# Mutating an antibody Fv against a bacterial GIY-YIG domain protein

The surface this antibody covered was mostly helical, lined with lysines and arginines and bordered by strands and loops. It belonged to a bacterial GIY-YIG domain-containing protein, and the sequence may represent just one domain. All structures and binding outcomes here were computed, and none was measured in an assay.

Target: MFYIYVLESLKNDSLYIGWTTDLKKRLQEHNQGLNLSTKRHKPWKLIYYEACLNKKDAARREKWLKSTHGWRMFKARIREYVHEKSKDLNRNSTTG

Starting Fv: VH: EVQLEQSGAELMKPGASVKISCKATGYISSNVILEWIKQRPGHSLEWIGEIAVSQGSAYYNEKVKGKVTFTADASSNTAYMQLSSLTSEDSAVYYCARENLWSKYWGQGTTLTVSS VL: DIELTQSPATLSVTPGDSVSLSCRASQSIGVYLHWYQQKSHESPRLLIKYASNLASGIPSRFSGSGSGTDFTLSINSVETEDFGVYFCQQDESDDYTFGGGTKLDIK

A model of the two together, with the target as the first chain:
Amino acid sequence: MFYIYVLESLKNDSLYIGWTTDLKKRLQEHNQGLNLSTKRHKPWKLIYYEACLNKKDAARREKWLKSTHGWRMFKARIREYVHEKSKDLNRNSTTG
Amino acid sequence: EVQLEQSGAELMKPGASVKISCKATGYISSNVILEWIKQRPGHSLEWIGEIAVSQGSAYYNEKVKGKVTFTADASSNTAYMQLSSLTSEDSAVYYCARENLWSKYWGQGTTLTVSS
Amino acid sequence: DIELTQSPATLSVTPGDSVSLSCRASQSIGVYLHWYQQKSHESPRLLIKYASNLASGIPSRFSGSGSGTDFTLSINSVETEDFGVYFCQQDESDDYTFGGGTKLDIK
């Protein structure tokens, strides 16, 4: 099984897109600082993944998610998650 | 922290072409998409389009097809916007911007003046 | 293209007043409406994303509401630093559009 995944930095609002055969192990590696591209903004949260049976399909899908069209699809795909998370953060900020 | 640094002001003649740059610095993620927005003096903002810097994949507003070309240099995280066949209607401040899911960062703007 | 109509075009107020700015879309855009502030000689700044979600670092006197076609930006107790132009923007369609803006002026 091949996984295409999107991570959100808990340190800031950065995103990372990758693919792997072992999603749990890959997330641990990112959070242990073993990836130069992601270690500066750890810890990371998995917010989205897709799964497929062929490596070439996974690689092509990751590339597409990094394109303008794929990014627009991804934003639409998770729009309720983004909306609901923002509401929760606003409600928790009650001092203003 | 993401910062967007744009190239300096341009004074151009009608019919010429110009290329404006936008460099993303600070944190560099795998999905750097830079947008371009036009603002004429006293007018609203006009969205021109965007480019995925890592791949050069571009999307243009239908209204600017044939006028604008986006390119990128992935190694420097720099996007370029080229405007062709300049007219006085191209005189504006041009912003680049970068959107994440919850935030948006803007460059300082590049002023283009097209005069005879 | 989805047209965004902002009203009023200009709003003159005294600091301490509370105000509401309107943005109306020509068709339903769900919650895909964002608000920006632009002060004189500055780049725009994101205030609100997805109709009601306050952006990081934005004072809590700003709030947004609405969905579909009718949206409101509210400022509770305007401060002198709030004067400037406010734009709404939609990204429901592929070709993003901005409203014409509302200028918030000191009375």

Binder residues carry H: or L: for the heavy or light chain, and target residues have no prefix. Numbering is sequential along each chain. Each candidate was built on the running best and compared with it.

## H:Gln55→Tyr / L:Leu54→Phe / L:Ser93→Gly

Predicted binding was essentially unchanged. In CDR-H2, H:Tyr55 still lay against Lys63 and Lys66 but lost the glutamine's hydrogen bond to the Lys63 backbone. L:Phe54 drew closer to Asn90, while L:Gly93, like the serine, only grazed Arg72. The starting design remained the running best.

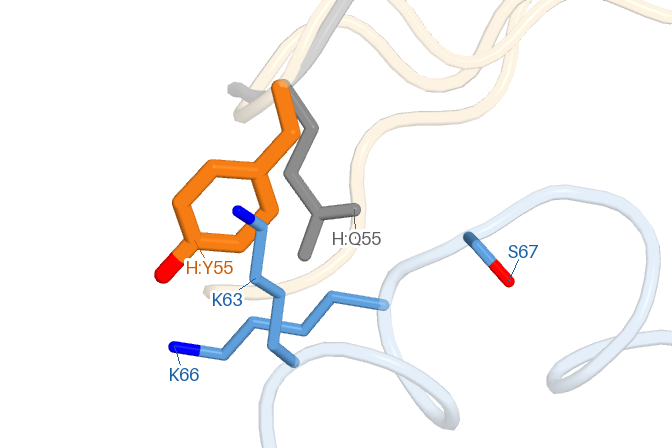
H:Gln55→Tyr beside Lys63, Lys66 and Ser67, with the old side chain gray, the new one orange and the target's residues blue. In every panel, a dashed line is a polar contact in that particular model; the discussion ignores those that don't recur across predictions.

## H:Ser57→Trp / L:Asn53→Ser

Computed binding went down, and the pair was dropped. H:Ser57, in CDR-H2, had hydrogen-bonded to both the backbone and side chain of Thr68. Tryptophan still touched Ser67 but made neither bond. Since L:Ser53 kept the asparagine's contact with Ser86, the missing hydroxyl seemed the likelier cause.

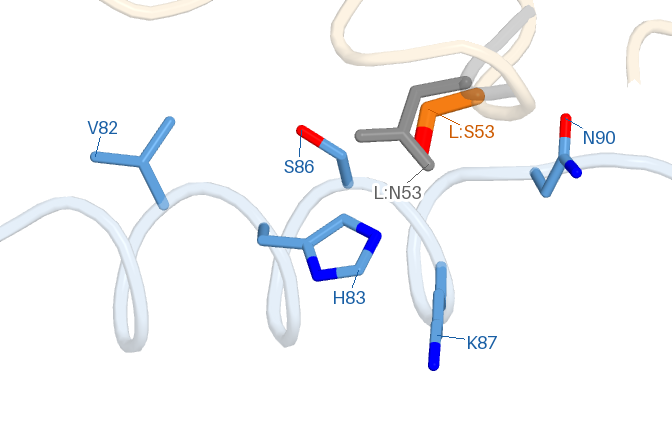
L:Asn53→Ser near Val82, His83, Ser86 and Asn90.

## L:Val31→Phe / L:Leu54→Asn

This candidate was computed to be favorable and became the running best. In CDR-L1, L:Val31 had reached only His83, whereas the phenylalanine spread across Arg79, Val82 and His83 on one helical face. L:Asn54 stayed peripheral. The ring's broader packing plausibly explained the gain, although neither mutation was tried alone.

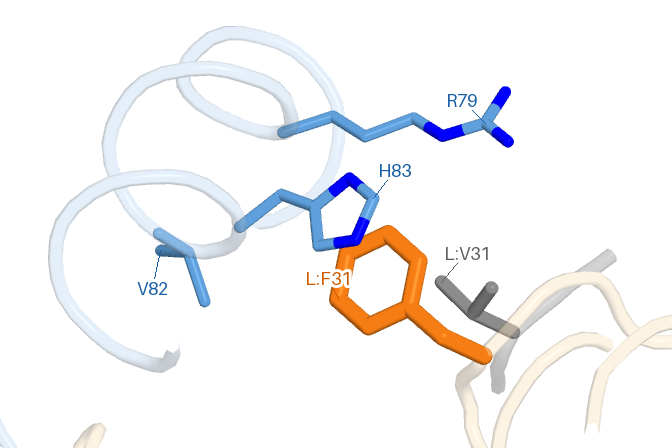
L:Val31→Phe with Arg79, Val82 and His83.

## H:Ser57→Leu / L:Phe31→Asn

Predicted binding was sharply reduced. H:Leu57, lacking a hydroxyl, lost the bonds to Thr68 and hardly reached it. L:Asn31 hydrogen-bonded to His83 but gave up the ring's packing. Either loss could have contributed, and neither mutation was kept.

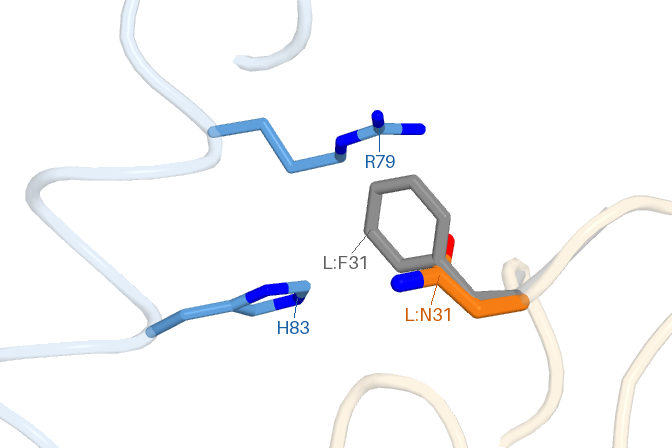
L:Phe31→Asn near Arg79 and His83, with the old binder superposed on the new pose.

## H:Tyr27→Thr / H:Glu50→Asp

These mutations were predicted to be tolerated, without displacing the running best. H:Thr27, in CDR-H1, lost the tyrosine's packing on Ser14 and His41. The shorter H:Asp50 preserved the salt bridge to Arg72, and L:Asp91 gained one to Lys75, perhaps offsetting the lost ring.

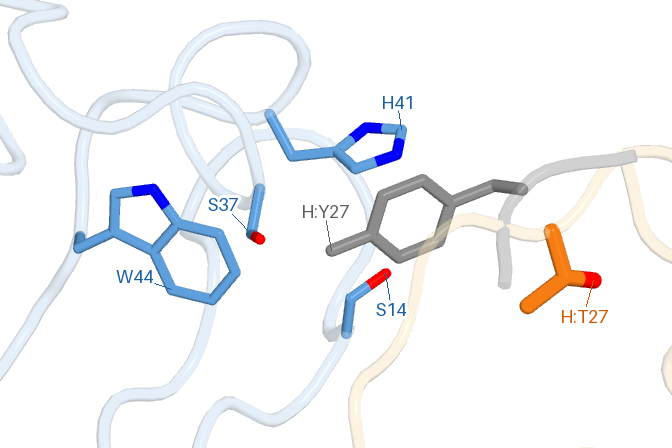
H:Tyr27→Thr near Ser14, Ser37, His41 and Trp44.

## H:Ser30→Glu / H:Ser57→Arg / L:Tyr96→Ile

Computed binding fell steeply, and the candidate was discarded. H:Glu30 traded a hydrogen bond to the Ile17 backbone for a salt bridge with Lys66. H:Arg57 lost the bonds to Thr68, and L:Ile96, in CDR-L3, lost the tyrosine's bonds to Arg72 and Lys75. One new charge pair apparently could not make up for removing three bonding hydroxyls.

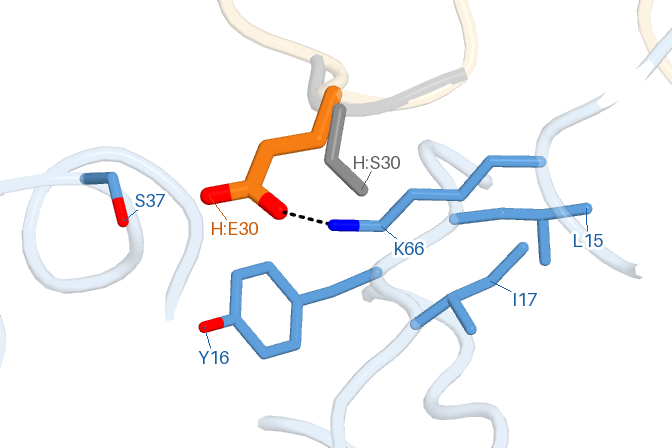
H:Ser30→Glu with Tyr16, Ile17 and Lys66.

## H:Ala52→Leu / H:Tyr59→Ile / L:Tyr50→Arg

This combination was predicted to be severely damaging and was set aside. H:Ala52 had rested on Ser67, H:Tyr59 on Arg72 and L:Tyr50 on Val82. The mutant could not be placed reliably on the target, so no new contacts were available to explain the result.

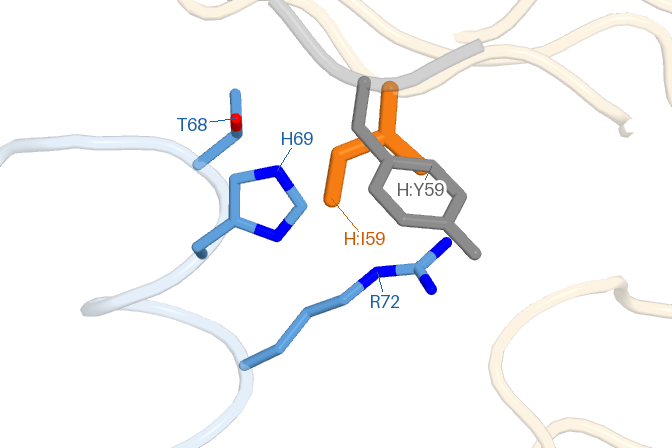
H:Tyr59→Ile near Thr68, His69 and Arg72.

## H:Ser57→Thr / L:Asn53→Ser

Computed binding held level, and the running best stood. H:Thr57 retained the contact with Ser67 and the bond to the Thr68 backbone, as might be expected of another small hydroxyl residue. L:Ser53 touched Ser86 instead of Leu89. Its tolerance here pointed further toward H:Trp57 as the cause of the earlier decline.

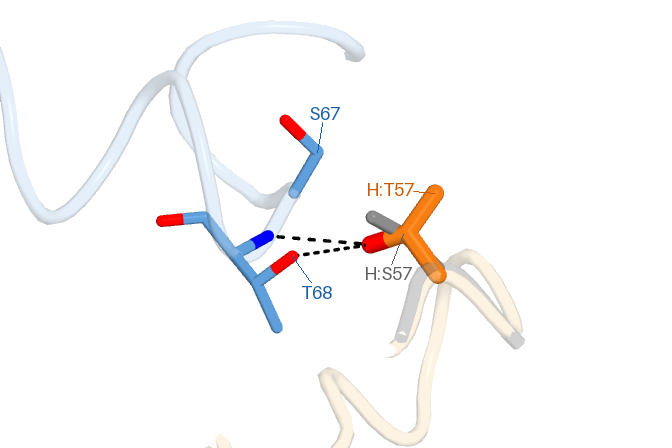
H:Ser57→Thr beside Ser67 and Thr68.

## H:Asn31→Ser / H:Ile33→Glu / L:Phe31→Tyr

The three together were computed to be unfavorable and were not retained. H:Ser31 lost an already faint contact, while L:Tyr31 bonded to Glu80 and His83 but packed only on the histidine. H:Glu33 put a carboxylate against Trp71, where isoleucine had offered a nonpolar surface, and H:Leu101 lost touch with that ring. A charge probably suited this hydrophobic spot poorly.

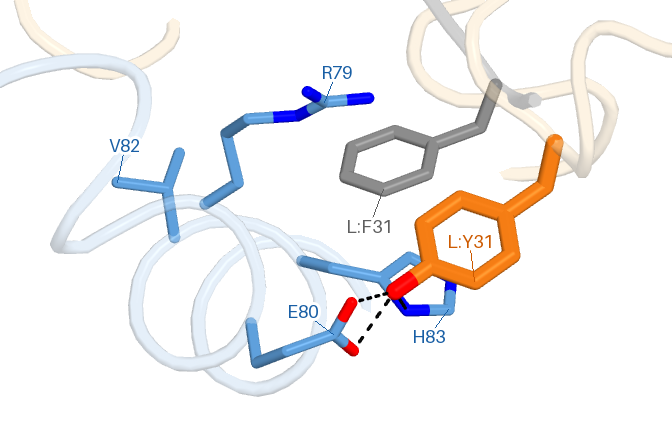
L:Phe31→Tyr with Arg79, Glu80, Val82 and His83.

## H:Ala52→Leu / L:Phe31→Tyr / L:Tyr32→His

Predicted binding was greatly reduced, leaving the running best in place. The original residues had packed on Ser67 and the Arg79–His83 stretch, but the mutant's position was too uncertain to assign contacts. Both candidates carrying H:Leu52 behaved this way, suggesting little room beside Ser67, though each carried other mutations.

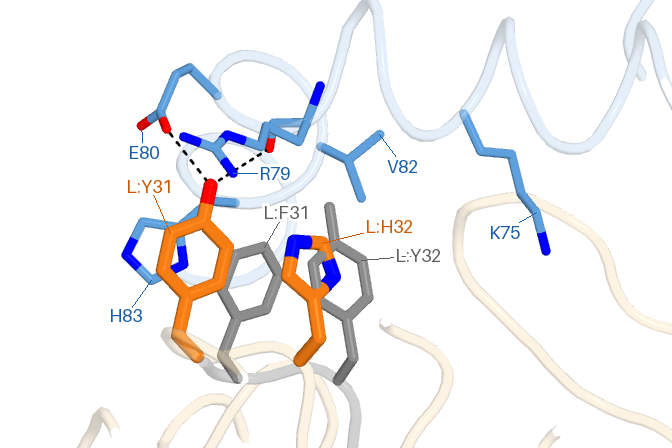
L:Phe31→Tyr / L:Tyr32→His near Lys75, Arg79, Val82 and His83.

## H:Gln55→Glu / H:Leu101→Ile

Predicted binding hardly moved, so neither mutation was adopted. H:Glu55 stayed against Lys63 without forming a salt bridge. In CDR-H3, H:Ile101 kept the leucine's contacts with Leu15, Trp71 and Lys75 and exchanged Ile78 for Val82. This largely nonpolar patch seemed to accept either isomer.

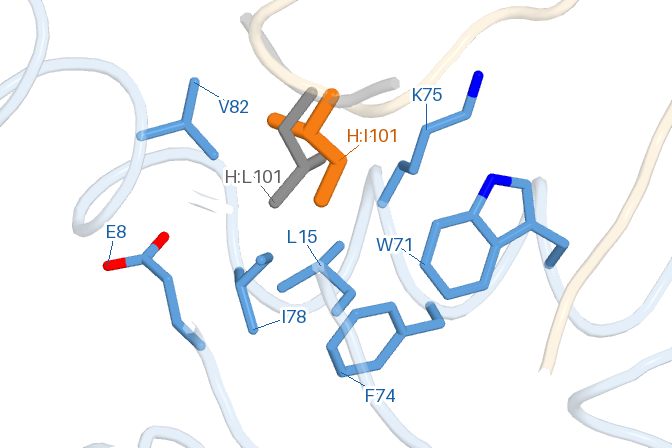
H:Leu101→Ile among Leu15, Trp71, Lys75, Ile78 and Val82.

## H:Asn31→Ser / L:Asp94→Gly

The pair was computed to be neutral and was not carried forward. H:Ser31 touched Lys66, where the asparagine had brushed Leu15, Ile17 and Trp71. L:Gly94 lost the salt bridge to Arg72 but kept its backbone hydrogen bond, which needs no side chain. L:Asp91 paired with Lys75, possibly compensating.

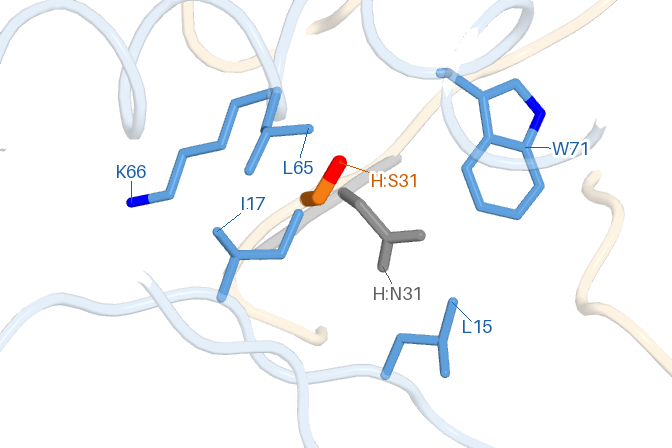
H:Asn31→Ser near Leu15, Ile17, Lys66 and Trp71.

## L:Phe31→Tyr / L:Asn53→Leu

Both were predicted to be tolerated, and the running best stayed. L:Tyr31 exchanged some packing for hydrogen bonds to the Arg79 backbone and His83, and L:Leu53 covered Ser86 as well as Leu89. With L:Tyr31 and H:Ser31 each tolerated in another combination, H:Glu33 became the main suspect in the candidate that had held all three.

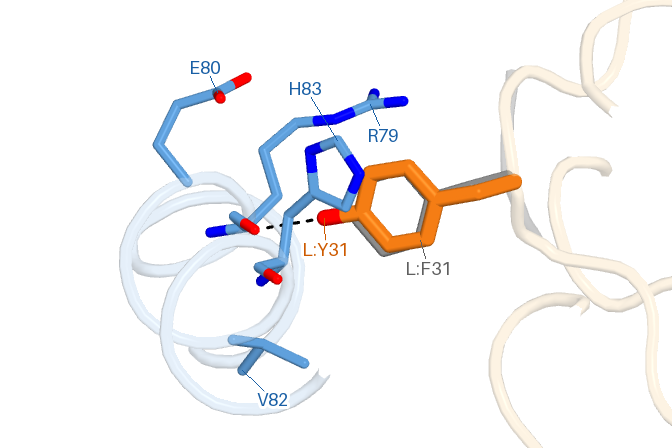
L:Phe31→Tyr against Arg79, Glu80, Val82 and His83.

## H:Gln55→Trp / L:Tyr32→Leu

No clear change in predicted binding followed, and neither was kept. H:Trp55 touched only Lys63, losing the glutamine's hydrogen bond and its contacts with Lys66 and Ser67. L:Leu32 withdrew almost entirely from Arg79, on which the tyrosine had packed. Neither side chain appeared essential.

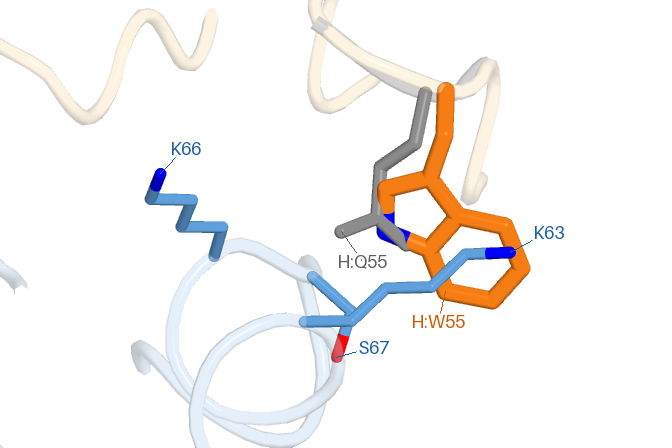
H:Gln55→Trp beside Lys63, Lys66 and Ser67.

## H:Gln55→Glu / H:Trp102→Arg

Computed binding stayed about the same, as did the running best. H:Glu55 again lay on Lys63 and Ser67. H:Trp102, in CDR-H3, had bonded to Glu8 and packed on Asp13, Val82, Lys85, Ser86 and Leu89. Arginine abandoned the helix but formed a salt bridge with Glu8 and a backbone hydrogen bond with Asp13, so charge complementarity may have replaced the lost packing.

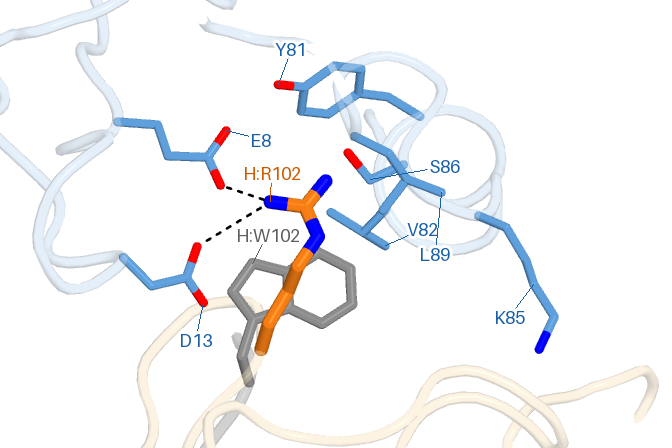
H:Trp102→Arg among Glu8, Asp13, Val82, Lys85, Ser86 and Leu89.

## H:Ser29→Tyr / H:Ser57→Thr / H:Glu99→Ile

Predicted binding was improved, and all three mutations entered the running best. In CDR-H1, H:Ser29 had scarcely reached Leu15. The tyrosine packed against Ser14, Thr38, His41 and Trp44 and hydrogen-bonded to His41. H:Thr57 made both bonds to Thr68, while H:Ile99 gave up a salt bridge with Lys75 and only skimmed Trp71. The new ring was the most plausible source of the gain, though it was not isolated.

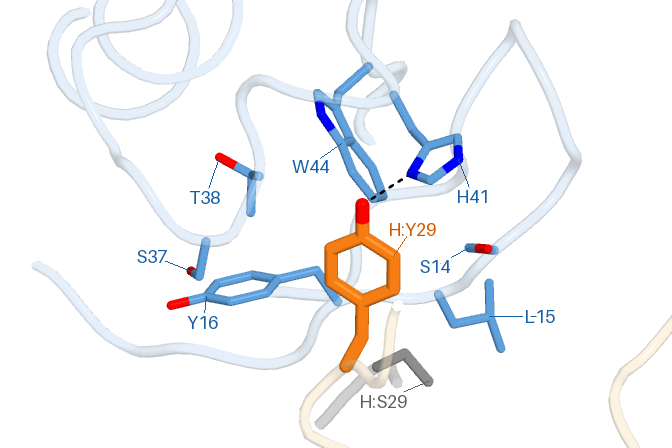
H:Ser29→Tyr with Ser14, Thr38, His41 and Trp44.

## H:Tyr59→Gln / H:Ile99→Leu

This candidate left predicted binding about unchanged and was not adopted. H:Gln59 lay against Thr68, whereas the tyrosine had covered His69 and Arg72, and H:Leu99 made no lasting contact. New packing on Thr68 by H:Ile33 and H:Glu50 may have balanced the loss.

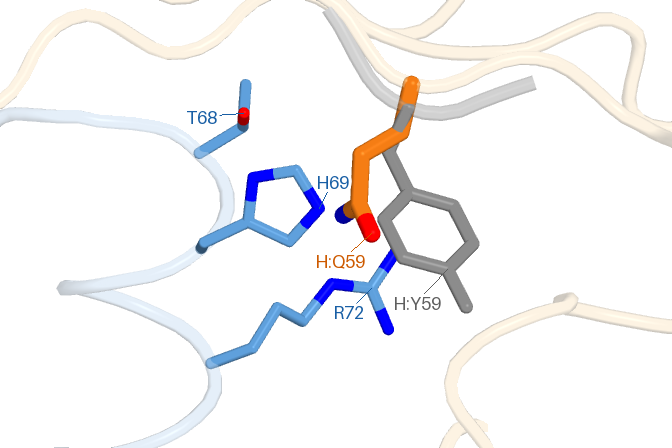
H:Tyr59→Gln beside Thr68, His69 and Arg72.

## H:Tyr29→Met / H:Leu101→Val

Computed binding went down markedly, and the pair was rejected. Neither new residue held a stable contact. Methionine reproduced none of the tyrosine's interactions around His41, and valine, a carbon smaller than leucine, apparently fell short of Leu15, Trp71 and Ile78. H:Thr57 also lost a bond to Thr68, so the damage could not be assigned to one site.

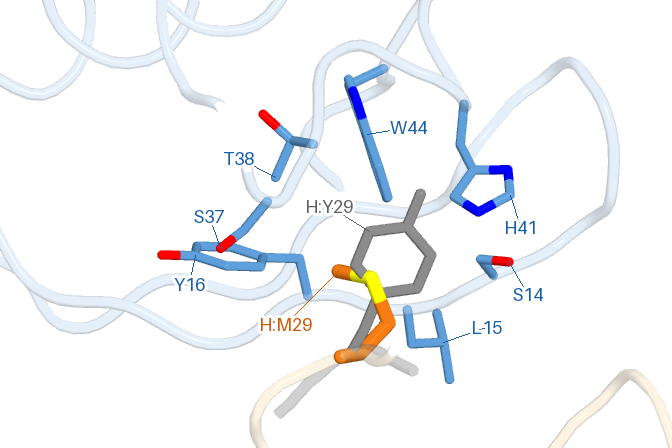
H:Tyr29→Met near Ser14, Thr38, His41 and Trp44.

## The resulting design and what the target wants

The best design overall carried H:Ser29→Tyr / H:Ser57→Thr / H:Glu99→Ile / L:Val31→Phe / L:Leu54→Asn. It was predicted to bind better than the starting Fv, with a confidently modelled interface.

Final Fv: VH: EVQLEQSGAELMKPGASVKISCKATGYIYSNVILEWIKQRPGHSLEWIGEIAVSQGTAYYNEKVKGKVTFTADASSNTAYMQLSSLTSEDSAVYYCARINLWSKYWGQGTTLTVSS VL: DIELTQSPATLSVTPGDSVSLSCRASQSIGFYLHWYQQKSHESPRLLIKYASNNASGIPSRFSGSGSGTDFTLSINSVETEDFGVYFCQQDESDDYTFGGGTKLDIK

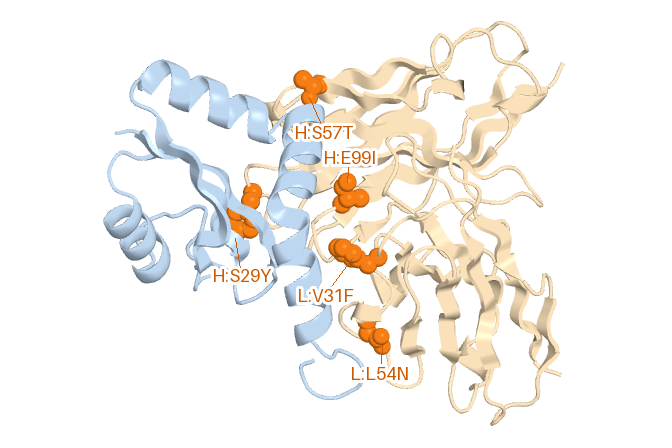
The whole final complex, with the target pale blue, the binder pale orange and side chains that differ from the start as orange spheres.

The predictions favored aromatic rings at two sites: H:Tyr29 against His41 and Trp44, and phenylalanine or tyrosine at L:31 along the Arg79–His83 helix. Between them, they favored nonpolar residues around Trp71, with isoleucine at H:33 and leucine or isoleucine at H:101. Beside Ser67 and Thr68, the preferred residues were small: alanine at H:52 and serine or threonine at H:57.

Arg72 was met by an acid at H:50 and by L:Tyr96, both reasonable to keep, while H:102 accepted tryptophan or arginine beside Glu8 and Asp13. H:55 and L:53 were permissive, and the salt bridges from H:99 and L:94 appeared dispensable.

The predictions argued most consistently against larger residues without a hydroxyl at H:57 and against leucine at H:52. More tentatively, they disfavored a charge at H:33, a smaller residue at H:101 and removal of either favored ring. Because mutations always came in groups, each of these preferences remains an inference.